Interviewer: What is the target, and where does the binder sit?

Designer: It is a sterol-binding domain protein from Thermotogae. An 83-residue minibinder rests its first and third helices on a mostly helical patch, hydrophobic with polar edges. All the structures here are predicted, and each effect on binding is computed from them, not measured.

Interviewer: The target sequence is: MTVREAVCKIKSLRAERLSEISGTYMFFIAGGEPSKFAVEILDGRLEVYEEDKPSDCSISTDLETFEGIVGGAVNPFAAFMSGKLKISGDLTFAMKLNKLLGGE

The binder starts as: SINEAYDFAADALEEVKKEKDPKKKAKMAKKYIKEGDKIIKGLKKEIKEAKDKNSEEVKEIKYAIGFLKLVQKELKKILKKLQ

The predicted pose of the binder on its target:
Amino acid sequence: MTVREAVCKIKSLRAERLSEISGTYMFFIAGGEPSKFAVEILDGRLEVYEEDKPSDCSISTDLETFEGIVGGAVNPFAAFMSGKLKISGDLTFAMKLNKLLGGE
Amino acid sequence: SINEAYDFAADALEEVKKEKDPKKKAKMAKKYIKEGDKIIKGLKKEIKEAKDKNSEEVKEIKYAIGFLKLVQKELKKILKKLQ
């Protein structure tokens, strides 16, 4: 799954899921296309931006790791623990990130 | 498995945070800390029995143990606030 395809999947998240993952997430994906995007989930609304935004959680990774996570081949918690996925914020954002990227 | 350890840890923290009754919340947190200890013990046994202690498999098990311990630390903080 490409970065563009993952962004499209995020945009299609069901409204009832949004309250669990509310917040603003800033992604930096080295070698990605796009190489950065922000997801803003507030008050039952979801917006995606391909520019820098002030965020509750900043996520940095490379393209291979990101594609592995969104494709289901890489556990996002394992990537976090190994340092391949760097997350600013507390542990609750790692939990929200897993729901945002992994889905059901 | 490693994925089951991650799923347990994530679900445990989420469930404890969602519980509003302080007594039930404390009971759940204590229970999940003990269950985490059992899972950690099993994962440590897998490392001990591994042929190659430097394999990628052993590294992945160590990461899972680390995540379980991080979640246990958060659960212990929650218990402390409930006193």

Each trial is compared with the working design, the best so far. Which better describes the binder with Y63→A, stronger or weaker?

Designer: Far weaker, by prediction. Y63, on helix 3, lies against the target's M81 and S82. With alanine, no reliable bound arrangement emerges, perhaps because a methyl group covers too little of that surface. Tyrosine stays.

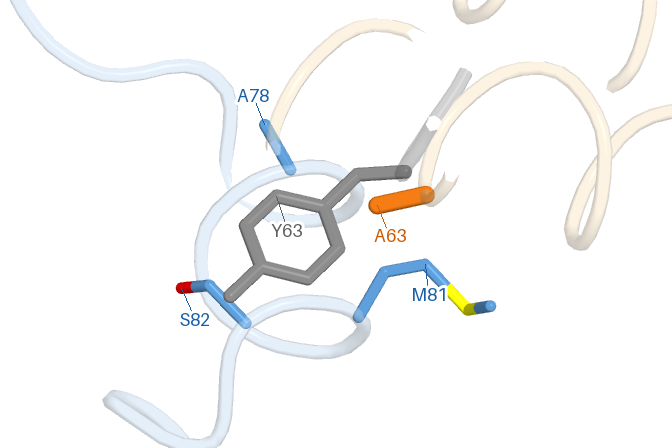
Y63→A near target A78, M81 and S82, with the old side chain gray, the new one orange and target residues blue. In every panel, a dashed line is a polar contact in that particular model; the text counts only contacts that most of the models share.

Interviewer: With L13→F, would you call the result stronger or weaker?

Designer: Stronger, as modelled. On helix 1, leucine touches target M95, while phenylalanine reaches L91 as well. The broader hydrophobic contact seems to outweigh binder K17 losing touch with target T92. F13 enters the working design.

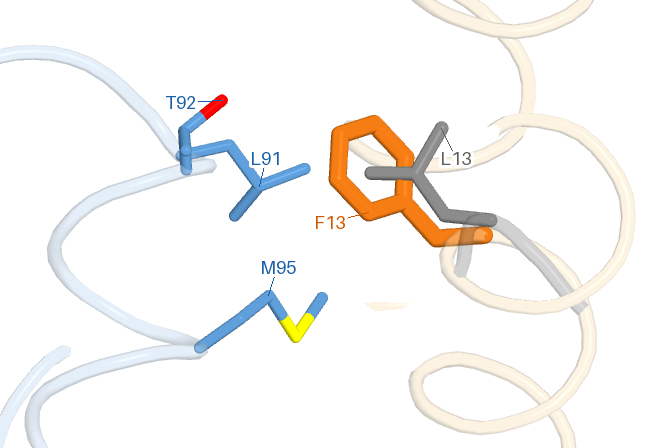
L13→F beside target L91, T92 and M95.

Interviewer: In short, what is the expected effect of F13→Y?

Designer: It is expected to enhance binding. The ring still meets target L91 and M95, and the added hydroxyl forms a hydrogen bond with T92. Tyrosine appears to suit a spot where nonpolar and polar surfaces meet, and it is carried forward.

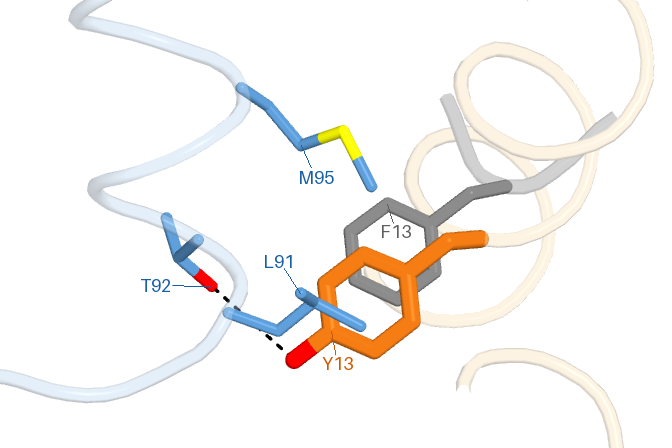
F13→Y with target L91, T92 and M95.

Interviewer: What would you expect E14→L to do, if anything?

Designer: I expect it to strengthen binding. Glutamate, on helix 1, touches target M95 and forms a salt bridge with K99; leucine lies against T92, M95 and K96. Binder D11 now pairs with target K99, and binder D7 hydrogen-bonds to target N98, though close to the like charge of E104. Binder Y13 loses its hydrogen bond. The gain plausibly comes from adding packing while a neighbour takes over the salt bridge. L14 joins Y13 in the working design.

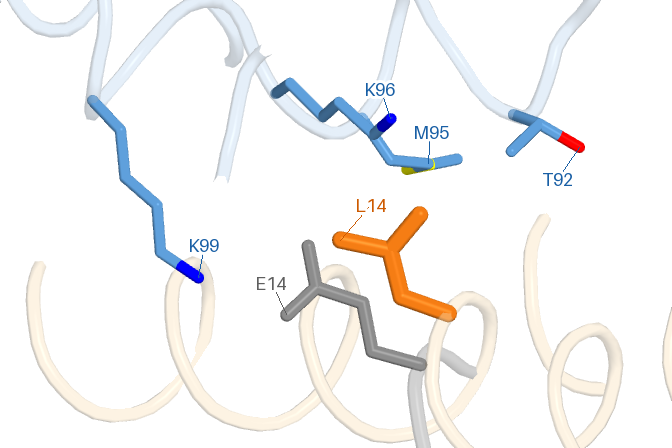
E14→L among target T92, M95, K96 and K99.

Interviewer: Is the F67→G variant better described as stronger or weaker?

Designer: Much weaker, the prediction says. F67 extends from helix 3 to target F77, M81 and M95, and the glycine variant has no dependable placement. Removing the ring probably leaves a hole in the hydrophobic centre, and glycine may also loosen the helix. F67 is kept.

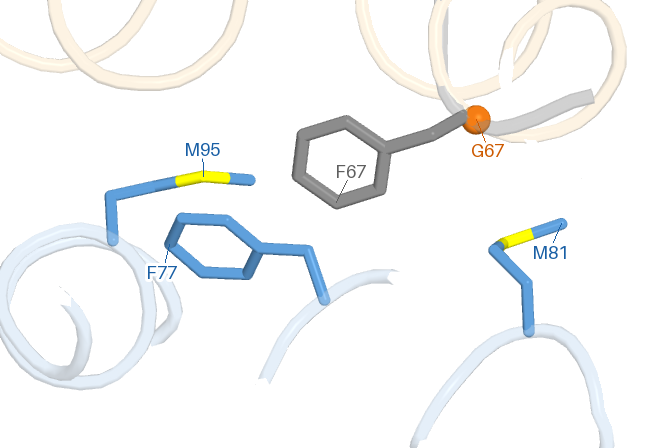
F67→G laid onto the earlier design's pose, with target F77, M81 and M95.

Interviewer: If F67→M were made, how would you call it?

Designer: Far weaker in the model. Where phenylalanine meets target F77, M81 and M95, methionine yields no trustworthy complex to inspect. It is hydrophobic too, so I infer that a flexible chain cannot stand in for the flat, rigid ring. The substitution is dropped.

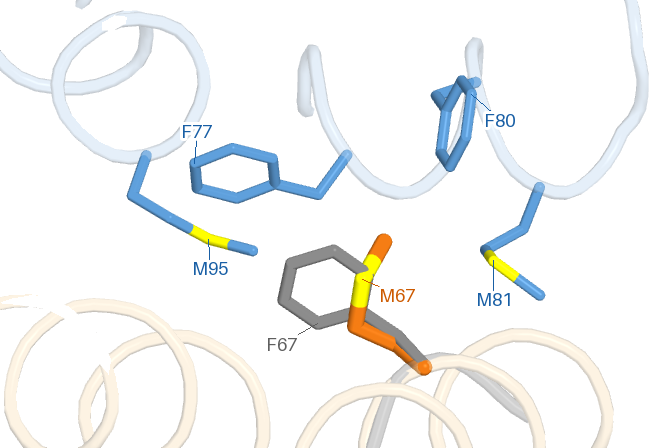
F67→M overlaid on the earlier design's pose, near target F77, F80, M81 and M95.

Interviewer: Briefly, what effect is expected from Y6→P?

Designer: It is expected to diminish binding. Y6, on helix 1, covers target N75, F77 and A78; proline misses A78. Binder D7 and Y63 gain contacts, but binder N3 loses its hydrogen bond to target N75, and binder L70 leaves target F80. Lost coverage and proline's strain on a helix could both contribute. Y6 remains.

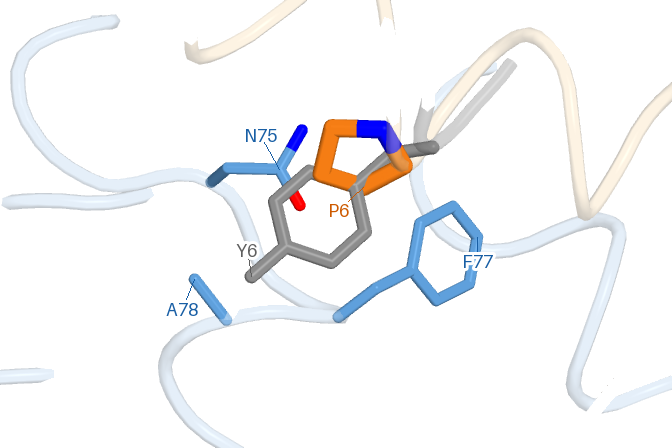
Y6→P next to target N75, F77 and A78.

Interviewer: What might Y63→N do to binding strength?

Designer: Probably nothing, going by the prediction. Asparagine keeps contact with target M81 but not S82. Among other shifts, binder Y6 also reaches M81 and binder D7 hydrogen-bonds to target N75, which may compensate. The ring looks dispensable here, but without a gain the working design keeps Y63.

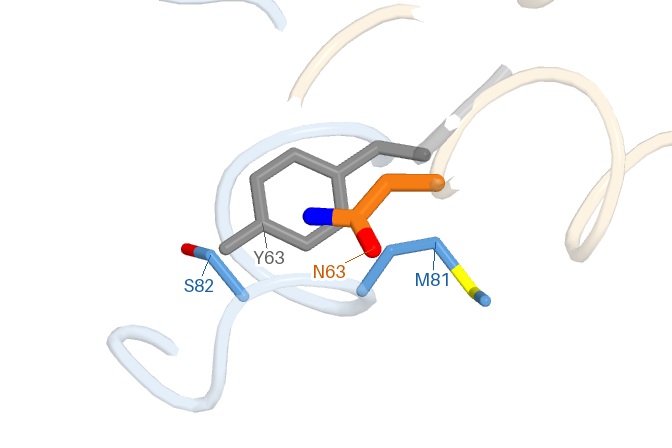
Y63→N facing target M81 and S82.

Interviewer: Which fits F67→L, a stronger binder or a weaker one?

Designer: A much weaker one, as computed. Leucine retains target F77 and M81 and picks up F80, but loses M95. A new contact between binder L70 and target L91 does not rescue it. Spanning the patch from M81 to M95 may be the ring's job, and phenylalanine stays.

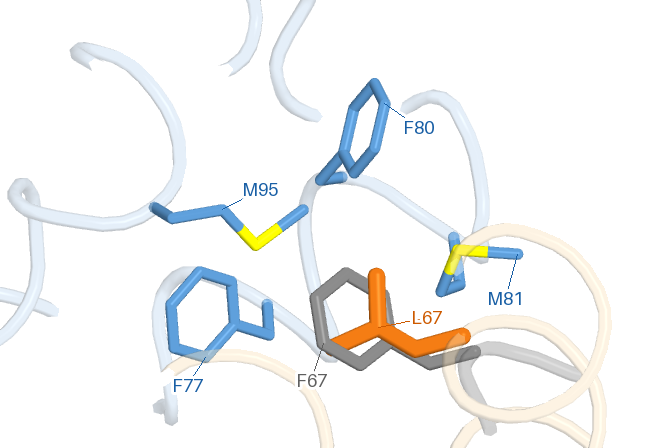
F67→L amid target F77, F80, M81 and M95.

Interviewer: Would Y63→D leave the binder stronger or weaker?

Designer: Neither; predicted binding is comparable to before. Aspartate, like asparagine, holds target M81 and gives up S82, with binder Y6 again reaching M81. Binder N3 and L70 lose their contacts. Given the alanine result, this position seems to need enough side chain to meet M81. The working design is unchanged.

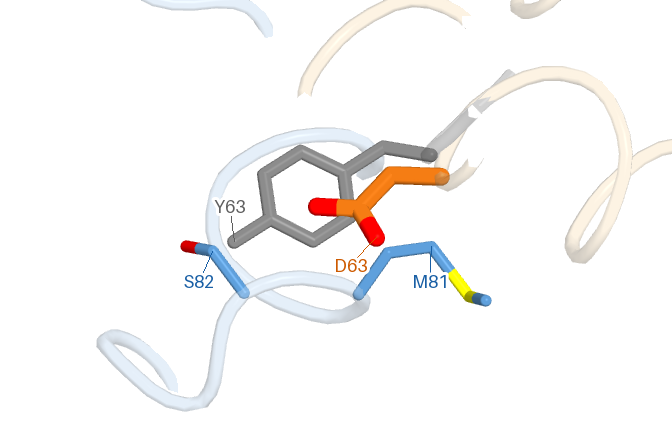
Y63→D alongside target M81 and S82.

Interviewer: What is the short answer on A10→L?

Designer: It is expected to diminish binding sharply. Alanine, on helix 1, sits against target F77 and M95, and so does leucine. Binder Y13 regains its hydrogen bond, but binder N3 and D7 lose theirs to target N75 and N98. The extra bulk may keep the helix from seating closely, and A10 is retained.

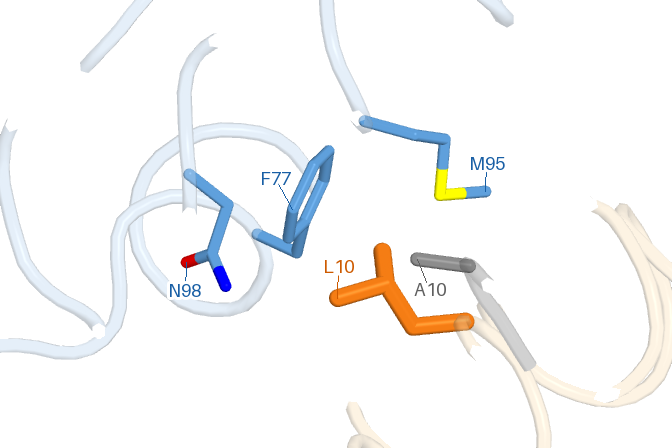
A10→L near target F77, M95 and N98.

Interviewer: What would you expect from Y13→R?

Designer: I expect it to weaken binding greatly. Tyrosine rests on target L91, T92 and M95, whereas the arginine variant cannot be placed with any certainty. A flexible, charged side chain is probably a poor match for that largely nonpolar surface. Y13 stays.

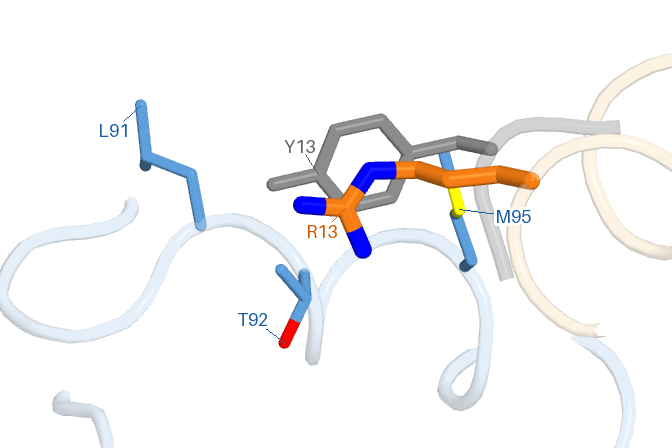
Y13→R by target L91, T92 and M95.

Interviewer: Does stronger or weaker better describe F67→I?

Designer: Far weaker, by prediction. Phenylalanine's fit against target F77, M81 and M95 gives way to an uncertain complex. Isoleucine branches near the backbone and has no flat face; together with leucine and methionine, it suggests that shape matters beyond hydrophobicity. It is set aside.

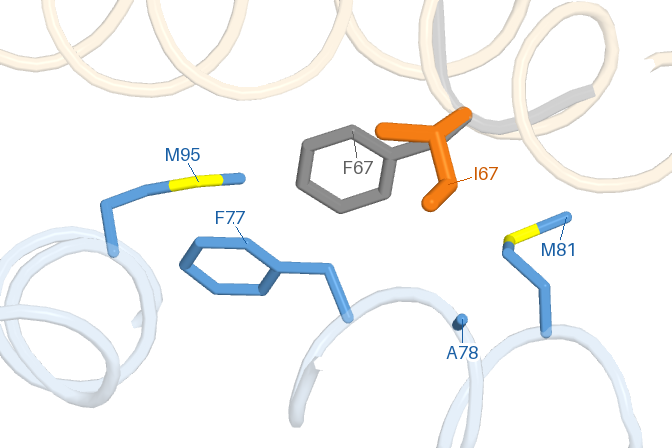
F67→I placed on the earlier design's pose, with target F77, A78, M81 and M95.

Interviewer: If Y6→Q were made, would the result be stronger or weaker?

Designer: Much weaker, as modelled. Glutamine hydrogen-bonds to target N75 and still touches F77, but lacks tyrosine's packing against N75 and A78. The polar bond apparently cannot replace the ring's broad surface, so the working design keeps tyrosine.

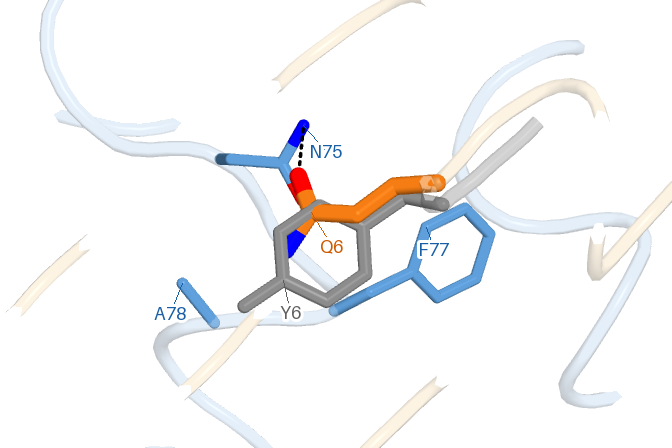
Y6→Q with target N75, F77 and A78.

Interviewer: What is the expected effect of N3→D?

Designer: Essentially no effect is expected. Near the start of helix 1, either side chain hydrogen-bonds to target N75, and the other contacts hold. Their similar size and shared ability to accept a hydrogen bond likely explain it. N3 remains.

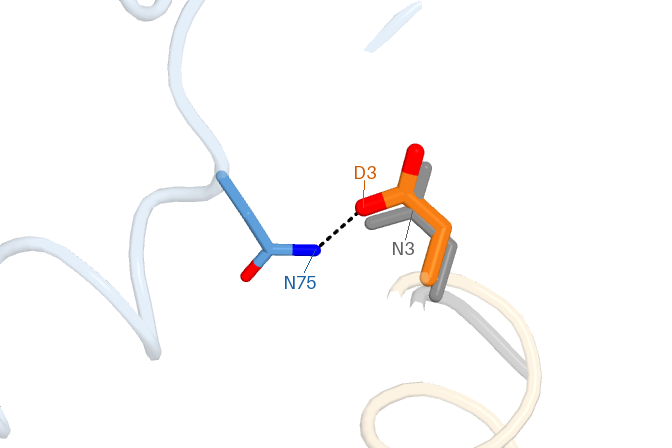
N3→D beside target N75.

Interviewer: What, if anything, would A10→S do?

Designer: Probably nothing; computed binding is about the same. Serine preserves alanine's contacts with target F77 and M95. Set beside leucine, it suggests that smallness matters more here than hydrophobicity. Alanine stays in the working design.

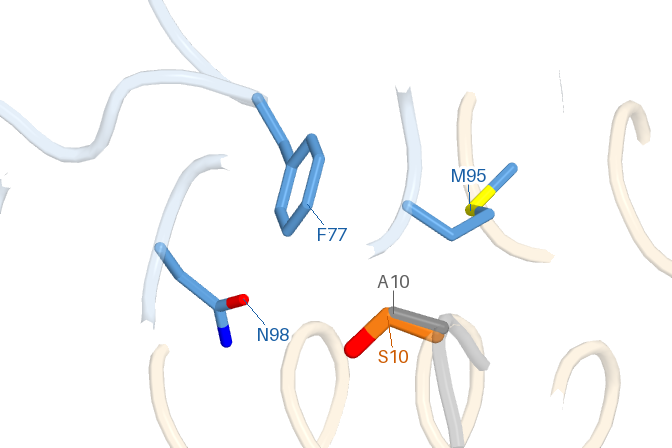
A10→S next to target F77, M95 and N98.

Interviewer: Is Y13→V a stronger binder than the working design, or a weaker one?

Designer: A weaker one, in the prediction. Valine touches target M95 but seems too short for L91 and T92. Binder L14 and K17 gain contacts with target K99 and T92, and binder K18 forms a salt bridge with target E20, yet binder N3 and D7 lose their hydrogen bonds. Tyrosine is kept.

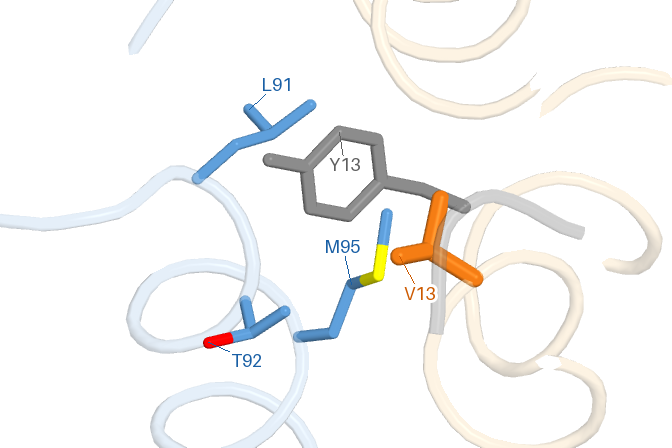
Y13→V facing target L91, T92 and M95.

Interviewer: Would you call the binder stronger or weaker after D11→Q?

Designer: Weaker, as computed. On helix 1, aspartate's salt bridge with target K99 becomes a hydrogen bond from a neutral side chain. That suggests the charge itself is useful, and D11 stays.

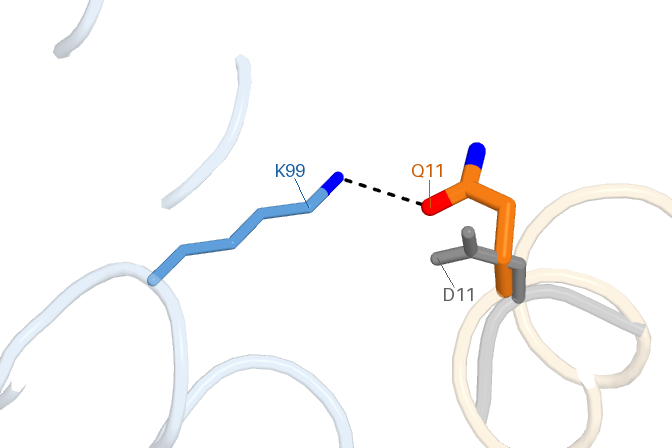
D11→Q near target K99.

Interviewer: What effect on binding is expected from Y6→H?

Designer: It is expected to diminish binding. Histidine meets target N75, F77 and A78 just as tyrosine does, while the hydrogen bond to N75 passes from binder N3 to binder D7. The contacts do not clearly explain the loss, though a smaller, more polar ring may pack less well. Y6 is retained.

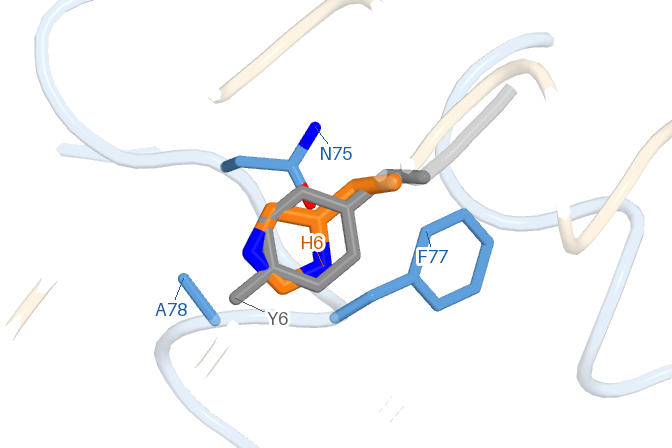
Y6→H alongside target N75, F77 and A78.

Interviewer: Which design comes out best overall?

Designer: The one carrying L13→Y + E14→L, with the tyrosine reached by way of phenylalanine. It is predicted to bind far better than the start, and its interface is modelled with confidence.

Its sequence is: SINEAYDFAADAYLEVKKEKDPKKKAKMAKKYIKEGDKIIKGLKKEIKEAKDKNSEEVKEIKYAIGFLKLVQKELKKILKKLQ

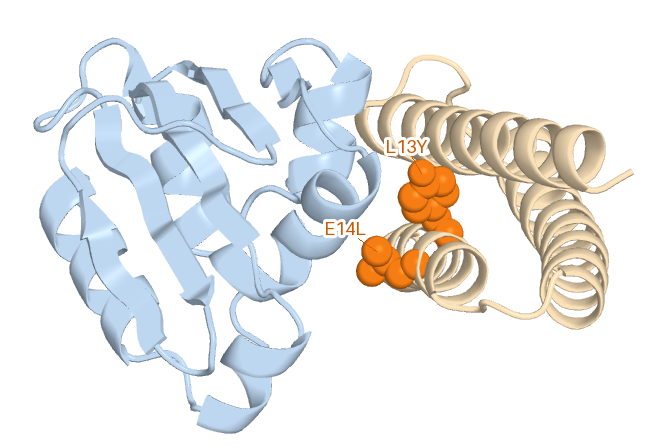
The whole final complex, with the target pale blue, the binder pale orange and the side chains changed by L13→Y + E14→L as orange spheres.

Interviewer: So what does this target want from a binder?

Designer: The predictions favor aromatic rings around a small central residue. On the binder, that means phenylalanine at 67 across target F77, M81 and M95, tyrosine at 6 over target N75, F77 and A78, and tyrosine at 13 on target L91, T92 and M95. Between them, binder position 10 does best small, as alanine or serine.

Toward the edge, they favor leucine at binder position 14 and a negative charge at 11 to pair with target K99. Binder position 3 accepts asparagine or aspartate, and 63 accepts tyrosine, asparagine or aspartate, all of which reach target M81.

They argue against glycine or non-aromatic hydrophobic side chains at 67, proline or smaller polar replacements at 6, arginine or a short side chain at 13, bulk at 10, removing the charge at 11, and trimming 63 to alanine.